Biochemist: How does a nanobody grip a site that mixes charged side chains, greasy patches and exposed strand backbone? The target is a Nocardia ester cyclase, possibly a single domain of it.

Target sequence: MTPRGVLTDRAAIRERYVELFDGLTEDKFEVLSRYYGENFFIDESHWYGRATGMFLGIPGGNRPVDFRVLHVCELRDGRMSKEQVWLDTAAIMQQLAPAQ

Starting nanobody: QVQLQESGGGLVQAGGSLRLSCAASGSNVIIYLMGWYRQAPGKEREFVAGITTNGRTDYADSVKGRFTISRDNAKNTVYLQMNSLKPEDTAVYYCAVRVALIVGSMVPVGSDNRYWGQGTQVTVSS

This is the structural model for those sequences.
Amino acid sequence: MTPRGVLTDRAAIRERYVELFDGLTEDKFEVLSRYYGENFFIDESHWYGRATGMFLGIPGGNRPVDFRVLHVCELRDGRMSKEQVWLDTAAIMQQLAPAQ
Amino acid sequence: QVQLQESGGGLVQAGGSLRLSCAASGSNVIIYLMGWYRQAPGKEREFVAGITTNGRTDYADSVKGRFTISRDNAKNTVYLQMNSLKPEDTAVYYCAVRVALIVGSMVPVGSDNRYWGQGTQVTVSS
């Protein structure tokens, strides 16, 4: 059962976070799993690309980076009432760490 | 959580200049978008200018060529240089930021992640 009014367009979700991802250039976005509850859905995906600018306060150096993304959407009356994107910060920071 | 401190407003004659500043502070946040909005009496709050962490800027058409936004990422401070001021620029100017929260090894970014300053008055007399 798919909730009515759910954002299934990857491009529309990306548009909401354009400024957050300003320092990244995407190569691939791979959907791994989708989960549905009565009043919500969760998308589990893997993002691949390069850190062409500053991201999360860290210079990217045009380095390749990949990480897991969760998108959690809550629904009310067939409309999205709340949404969050969760990023795997440990993976990002490890890949963008300076050489020691 | 996030606190914003605006400064630099005041009274200036038409053709003059002002420089607004807004310092943002907060624990466990990354401020990835900073900008300015304004609200004249009896009007809706409107976008003026915005700047990303990487220095990409956007301006309202009414201020292009006259206003310049800039940002100091180390200080989480945004500036608005306002030149060639006109009486129609008279408004309360609000600093606004969008943030990503750091929660352990995860960064939740929700749709309600914008914070506003208290506003600073800019008055341009003819």

Structural biologist: The structures here are predicted, and every verdict on binding comes from scoring their interfaces, not from measurement. Numbering is sequential along each chain, with no antibody scheme. Initially, the binder's CDR1 and CDR2 loops meet the target around E19, D22 and M54, while CDR3 runs along target E83 to T89.

Biochemist: What happens in the first round, with A to R at position 100?

Structural biologist: This CDR3 alanine only grazes target L20. The predicted effect is negative. No reliable pose emerges, but a long, charged side chain may fit badly beside leucine.

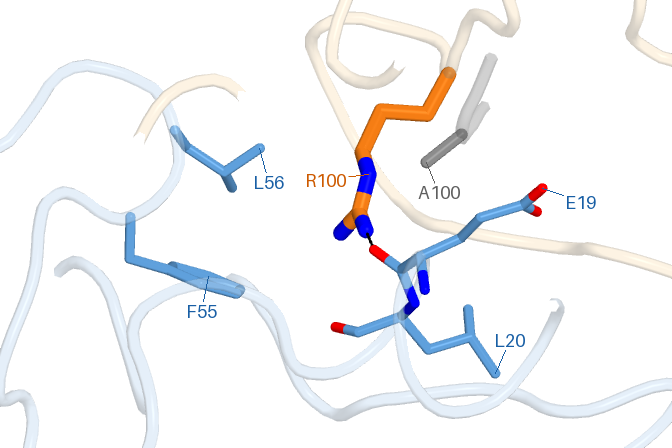
A to R at position 100, with the old side chain gray, the new one orange, and target residues including E19 and L20 blue. Dashes in these pictures mark polar contacts in a single prediction; the text counts only contacts that most of the models share.

Biochemist: And V to F at position 109?

Structural biologist: In CDR3, V109 rests against target Y17 and L20, and its backbone hydrogen-bonds to Y17 and V85. The variant is a poorer predicted binder than the start. Its placement is uncertain, though the ring may need more room than is available.

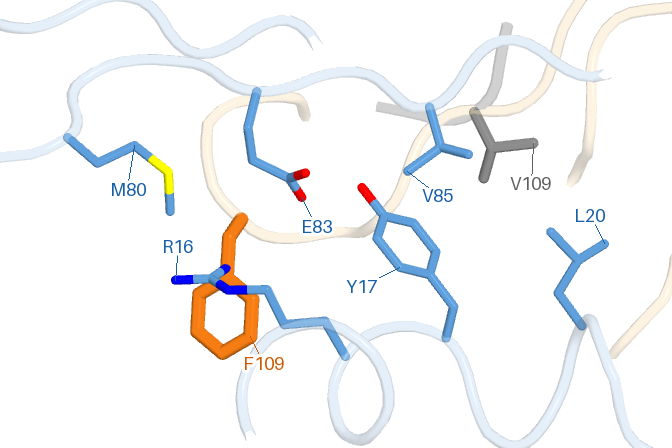
V to F at position 109, overlaid on the earlier pose near target Y17, L20 and V85.

Biochemist: What about N to Y at position 54, in CDR2?

Structural biologist: The asparagine lies against target G53 and M54, hydrogen-bonding to D22 and the M54 backbone. Tyrosine is inferior by the score. It cannot be placed reliably, but probably fails to reproduce the small amide's bonds.

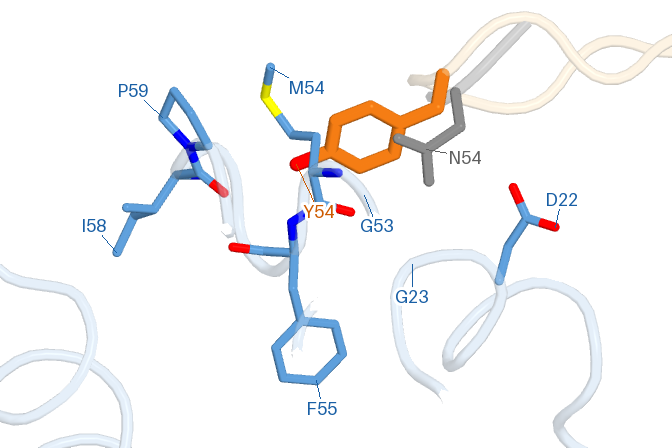
N to Y at position 54, overlaid on the earlier pose near target D22, G53 and M54.

Biochemist: How does V to F at position 107 fare?

Structural biologist: This CDR3 valine touches target T89 and bonds to it through its own backbone. The mutation has a negative predicted effect. The geometry is unresolved; extra bulk might displace that backbone.

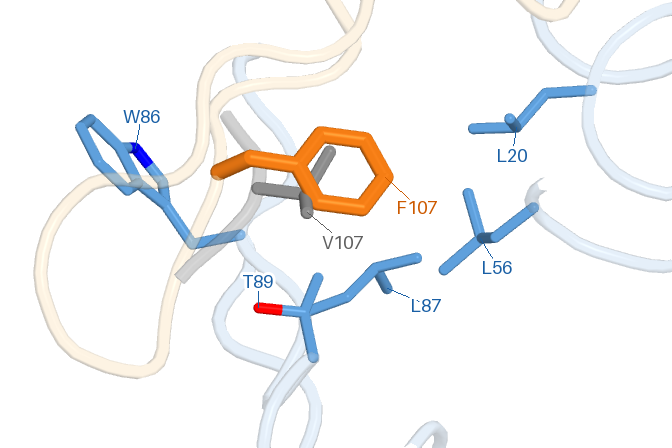
V to F at position 107, with target W86, L87 and T89.

Biochemist: And R to Q at position 98?

Structural biologist: R98, early in CDR3, just brushes target R16. Glutamine makes a poorer predicted binder, with no dependable pose. That faint contact doesn't explain the loss.

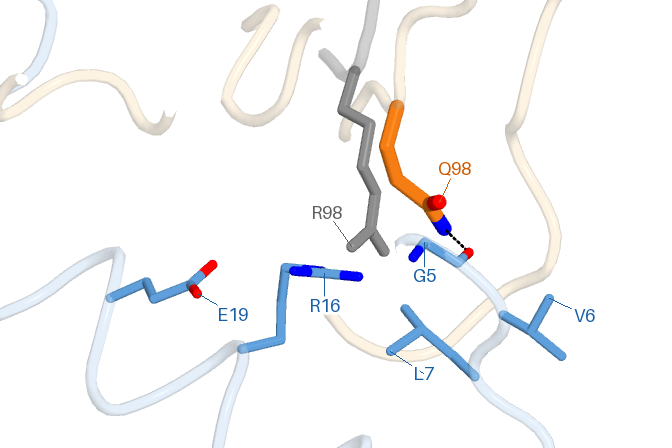
R to Q at position 98, with target R16 and E19.

Biochemist: What does A to I at position 100 do?

Structural biologist: It replaces the alanine skimming target L20, and the predicted effect is strongly negative. There is no trustworthy pose, but with both arginine and isoleucine losing, I suspect size matters here.

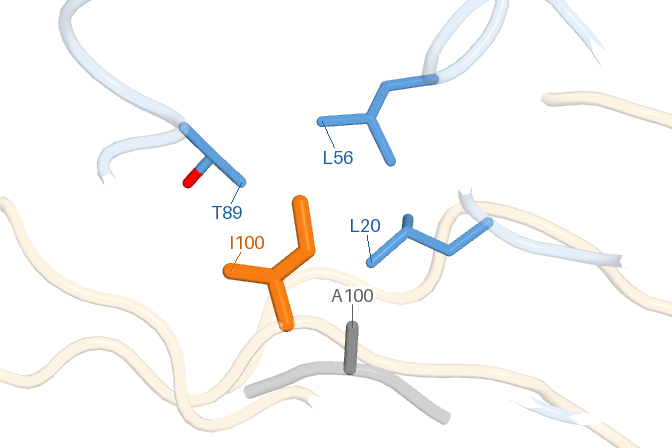
A to I at position 100, with target L20, L56 and T89.

Biochemist: In CDR1, what about L to R at position 33?

Structural biologist: The leucine leans on target E19. By the score, arginine is inferior. Its position is unclear, and a possible salt bridge may not repay the loss of leucine's compact packing.

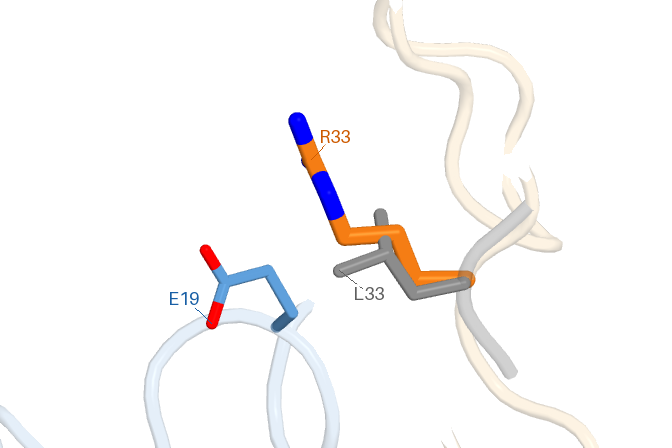
L to R at position 33, overlaid on the earlier pose beside target E19.

Biochemist: And S to P at position 111?

Structural biologist: This CDR3 serine shares a backbone hydrogen bond with target E83. Proline gives a poorer predicted binder and no settled pose. It lacks a backbone NH and restricts the chain, either of which could disturb that pairing.

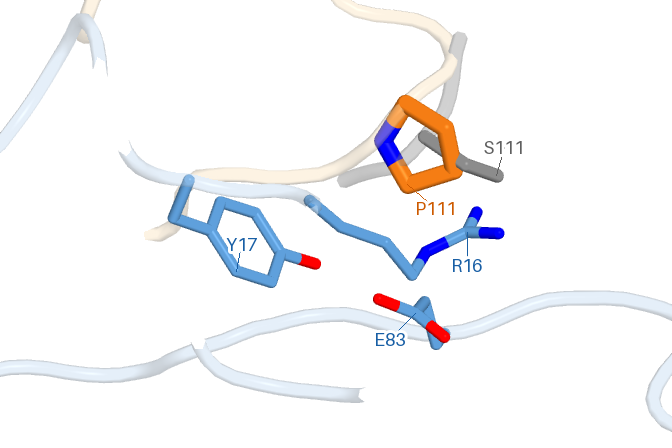
S to P at position 111, with target R16, Y17 and E83.

Biochemist: What comes of N to H at position 54?

Structural biologist: This is the asparagine linking target D22 and M54. The variant is far inferior by the score. Its arrangement is uncertain, but histidine's polar atoms may be wrongly spaced for that link.

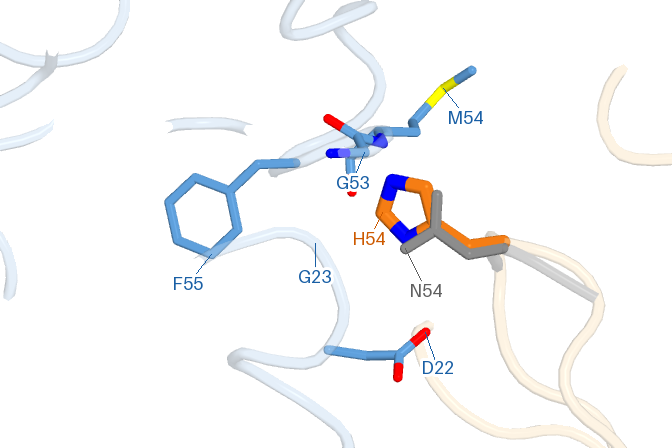
N to H at position 54, overlaid on the earlier pose near target D22 and M54.

Biochemist: And V to S at position 107?

Structural biologist: The valine sits against target T89, and the predicted effect of replacing it is negative. No convincing pose results. Since phenylalanine also loses, a medium, branched side chain may best support this extended stretch.

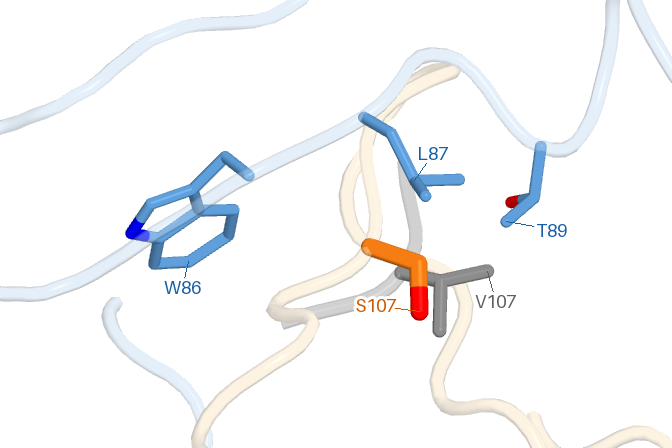
V to S at position 107, with target W86, L87 and T89.

Biochemist: What about T to S at position 53?

Structural biologist: This CDR2 threonine contacts target M54. Serine is inferior by the score, so the starting design remains the current lead. Without a firm pose, I can only suggest that the lost methyl helps packing or loop shape.

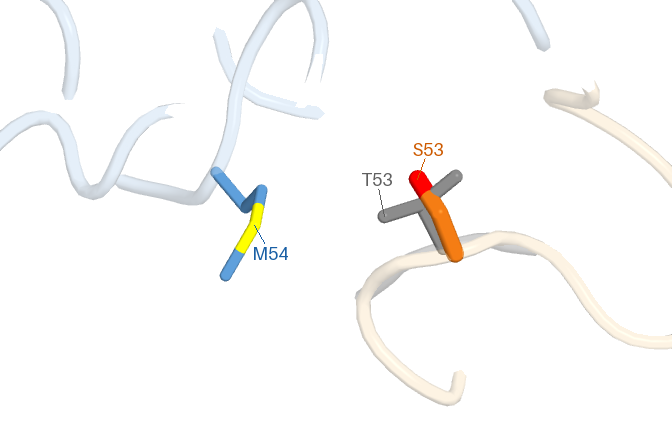
T to S at position 53, overlaid on the earlier pose beside target M54.

Biochemist: How does P to R at position 108 fare?

Structural biologist: The CDR3 proline lies against target W86. The variant is a far better predicted binder and becomes the current lead. Arginine keeps that contact and reaches target Q84. Elsewhere, binder V103 meets W86, while binder S105 and S111 gain hydrogen bonds to the target backbone at A90 and E83, respectively. Removing proline's constraint may let the whole loop settle along the strand.

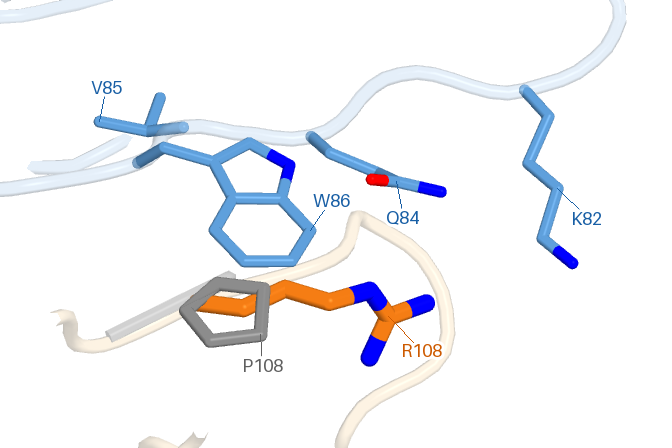
P to R at position 108, with target Q84 and W86.

Biochemist: On that background, what about G to F at position 110?

Structural biologist: This CDR3 glycine hardly reaches target E83 and Q84. Phenylalanine is superior by the score, so the current lead now carries both mutations. The ring lies against target K82 and Q84, plausibly covering their hydrocarbon portions. Binder V109 adds packing with target V85, and binder R98 gains a salt bridge to target E19 and a hydrogen bond to the R16 backbone.

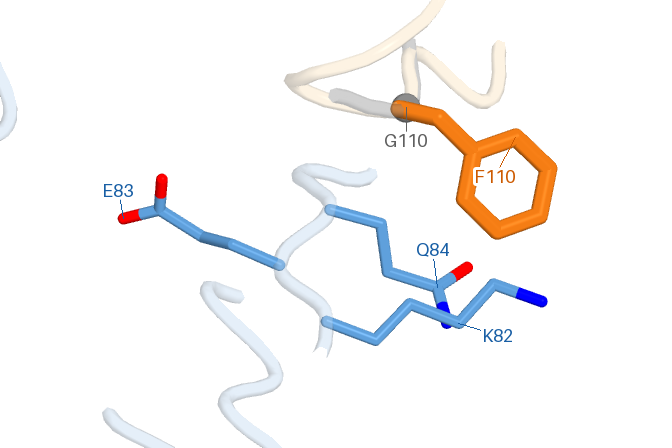
G to F at position 110, with target K82, E83 and Q84.

Biochemist: What does R to Q at position 98 do in this setting?

Structural biologist: The arginine now engages both target E19 and R16. The predicted effect is negative. Glutamine merely grazes R16, and binder R56, M106 and V107 each lose a contact too. Losing the charge pair probably contributes, although the same mutation also hurts in the starting design, which shows no such bridge.

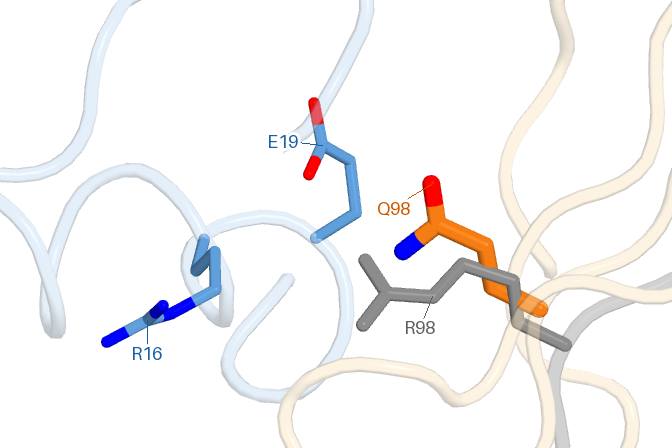
R to Q at position 98, with target R16 and E19.

Biochemist: And N to V at position 54?

Structural biologist: In the current lead, the asparagine still bonds to target D22 and the M54 backbone. Valine yields a much poorer predicted binder. It stays against G53 and M54 but makes neither hydrogen bond. Binder R98 also loses its salt bridge, M106 its contact with target L87, and S111 a bond to target E83. Packing alone seems insufficient here.

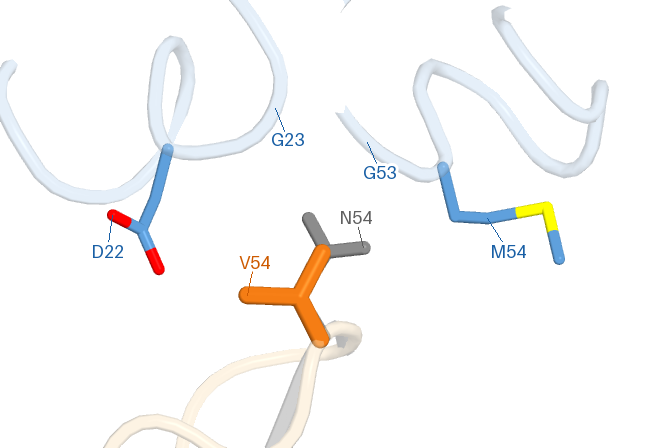
N to V at position 54, with target D22, G53 and M54.

Biochemist: What about R to Y at position 108?

Structural biologist: In the current lead, this arginine hydrogen-bonds to target Q84 and rests on W86. Tyrosine is far inferior by the score. No clear pose emerges, but a rigid ring may be unable to serve both partners as flexible arginine does.

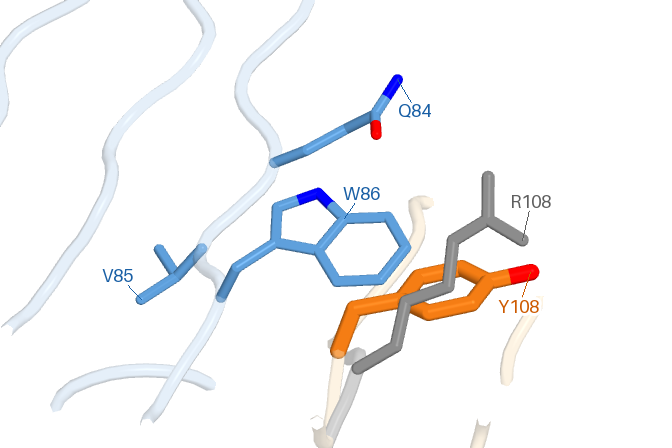
R to Y at position 108, with target Q84, V85 and W86.

Biochemist: Which design comes out best overall?

Structural biologist: The one combining P to R at position 108 with G to F at position 110. It is a far better predicted binder than the start, with moderate confidence in its modelled interface.

Final sequence: QVQLQESGGGLVQAGGSLRLSCAASGSNVIIYLMGWYRQAPGKEREFVAGITTNGRTDYADSVKGRFTISRDNAKNTVYLQMNSLKPEDTAVYYCAVRVALIVGSMVRVFSDNRYWGQGTQVTVSS

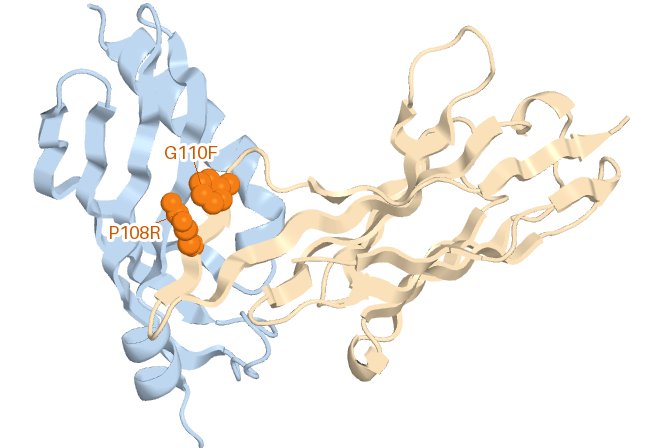
The final complex, with the target pale blue, the binder pale orange and the changed side chains as orange spheres.

Biochemist: So what does this target want from a binder?

Structural biologist: The predictions favor a CDR3 that pairs its backbone with target E83 to A90, through binder positions 105, 107, 109 and 111. Along it, they prefer valines at 107 and 109, arginine at 108 against target Q84 and W86, and phenylalanine at 110 over target K82 and Q84. Binder V103 and M106 add nonpolar contact with W86, though neither is varied.

On the acidic side, they favor binder R98 facing target E19, and N54 linking target D22 to the M54 backbone, with binder T52 and R56 also bonding to D22. They favor keeping binder L33 and T53 as well. They disfavor bulk at 100, phenylalanine at 107 or 109, serine at 107, tyrosine at 108, proline at 111, and every tested replacement for the asparagine at 54.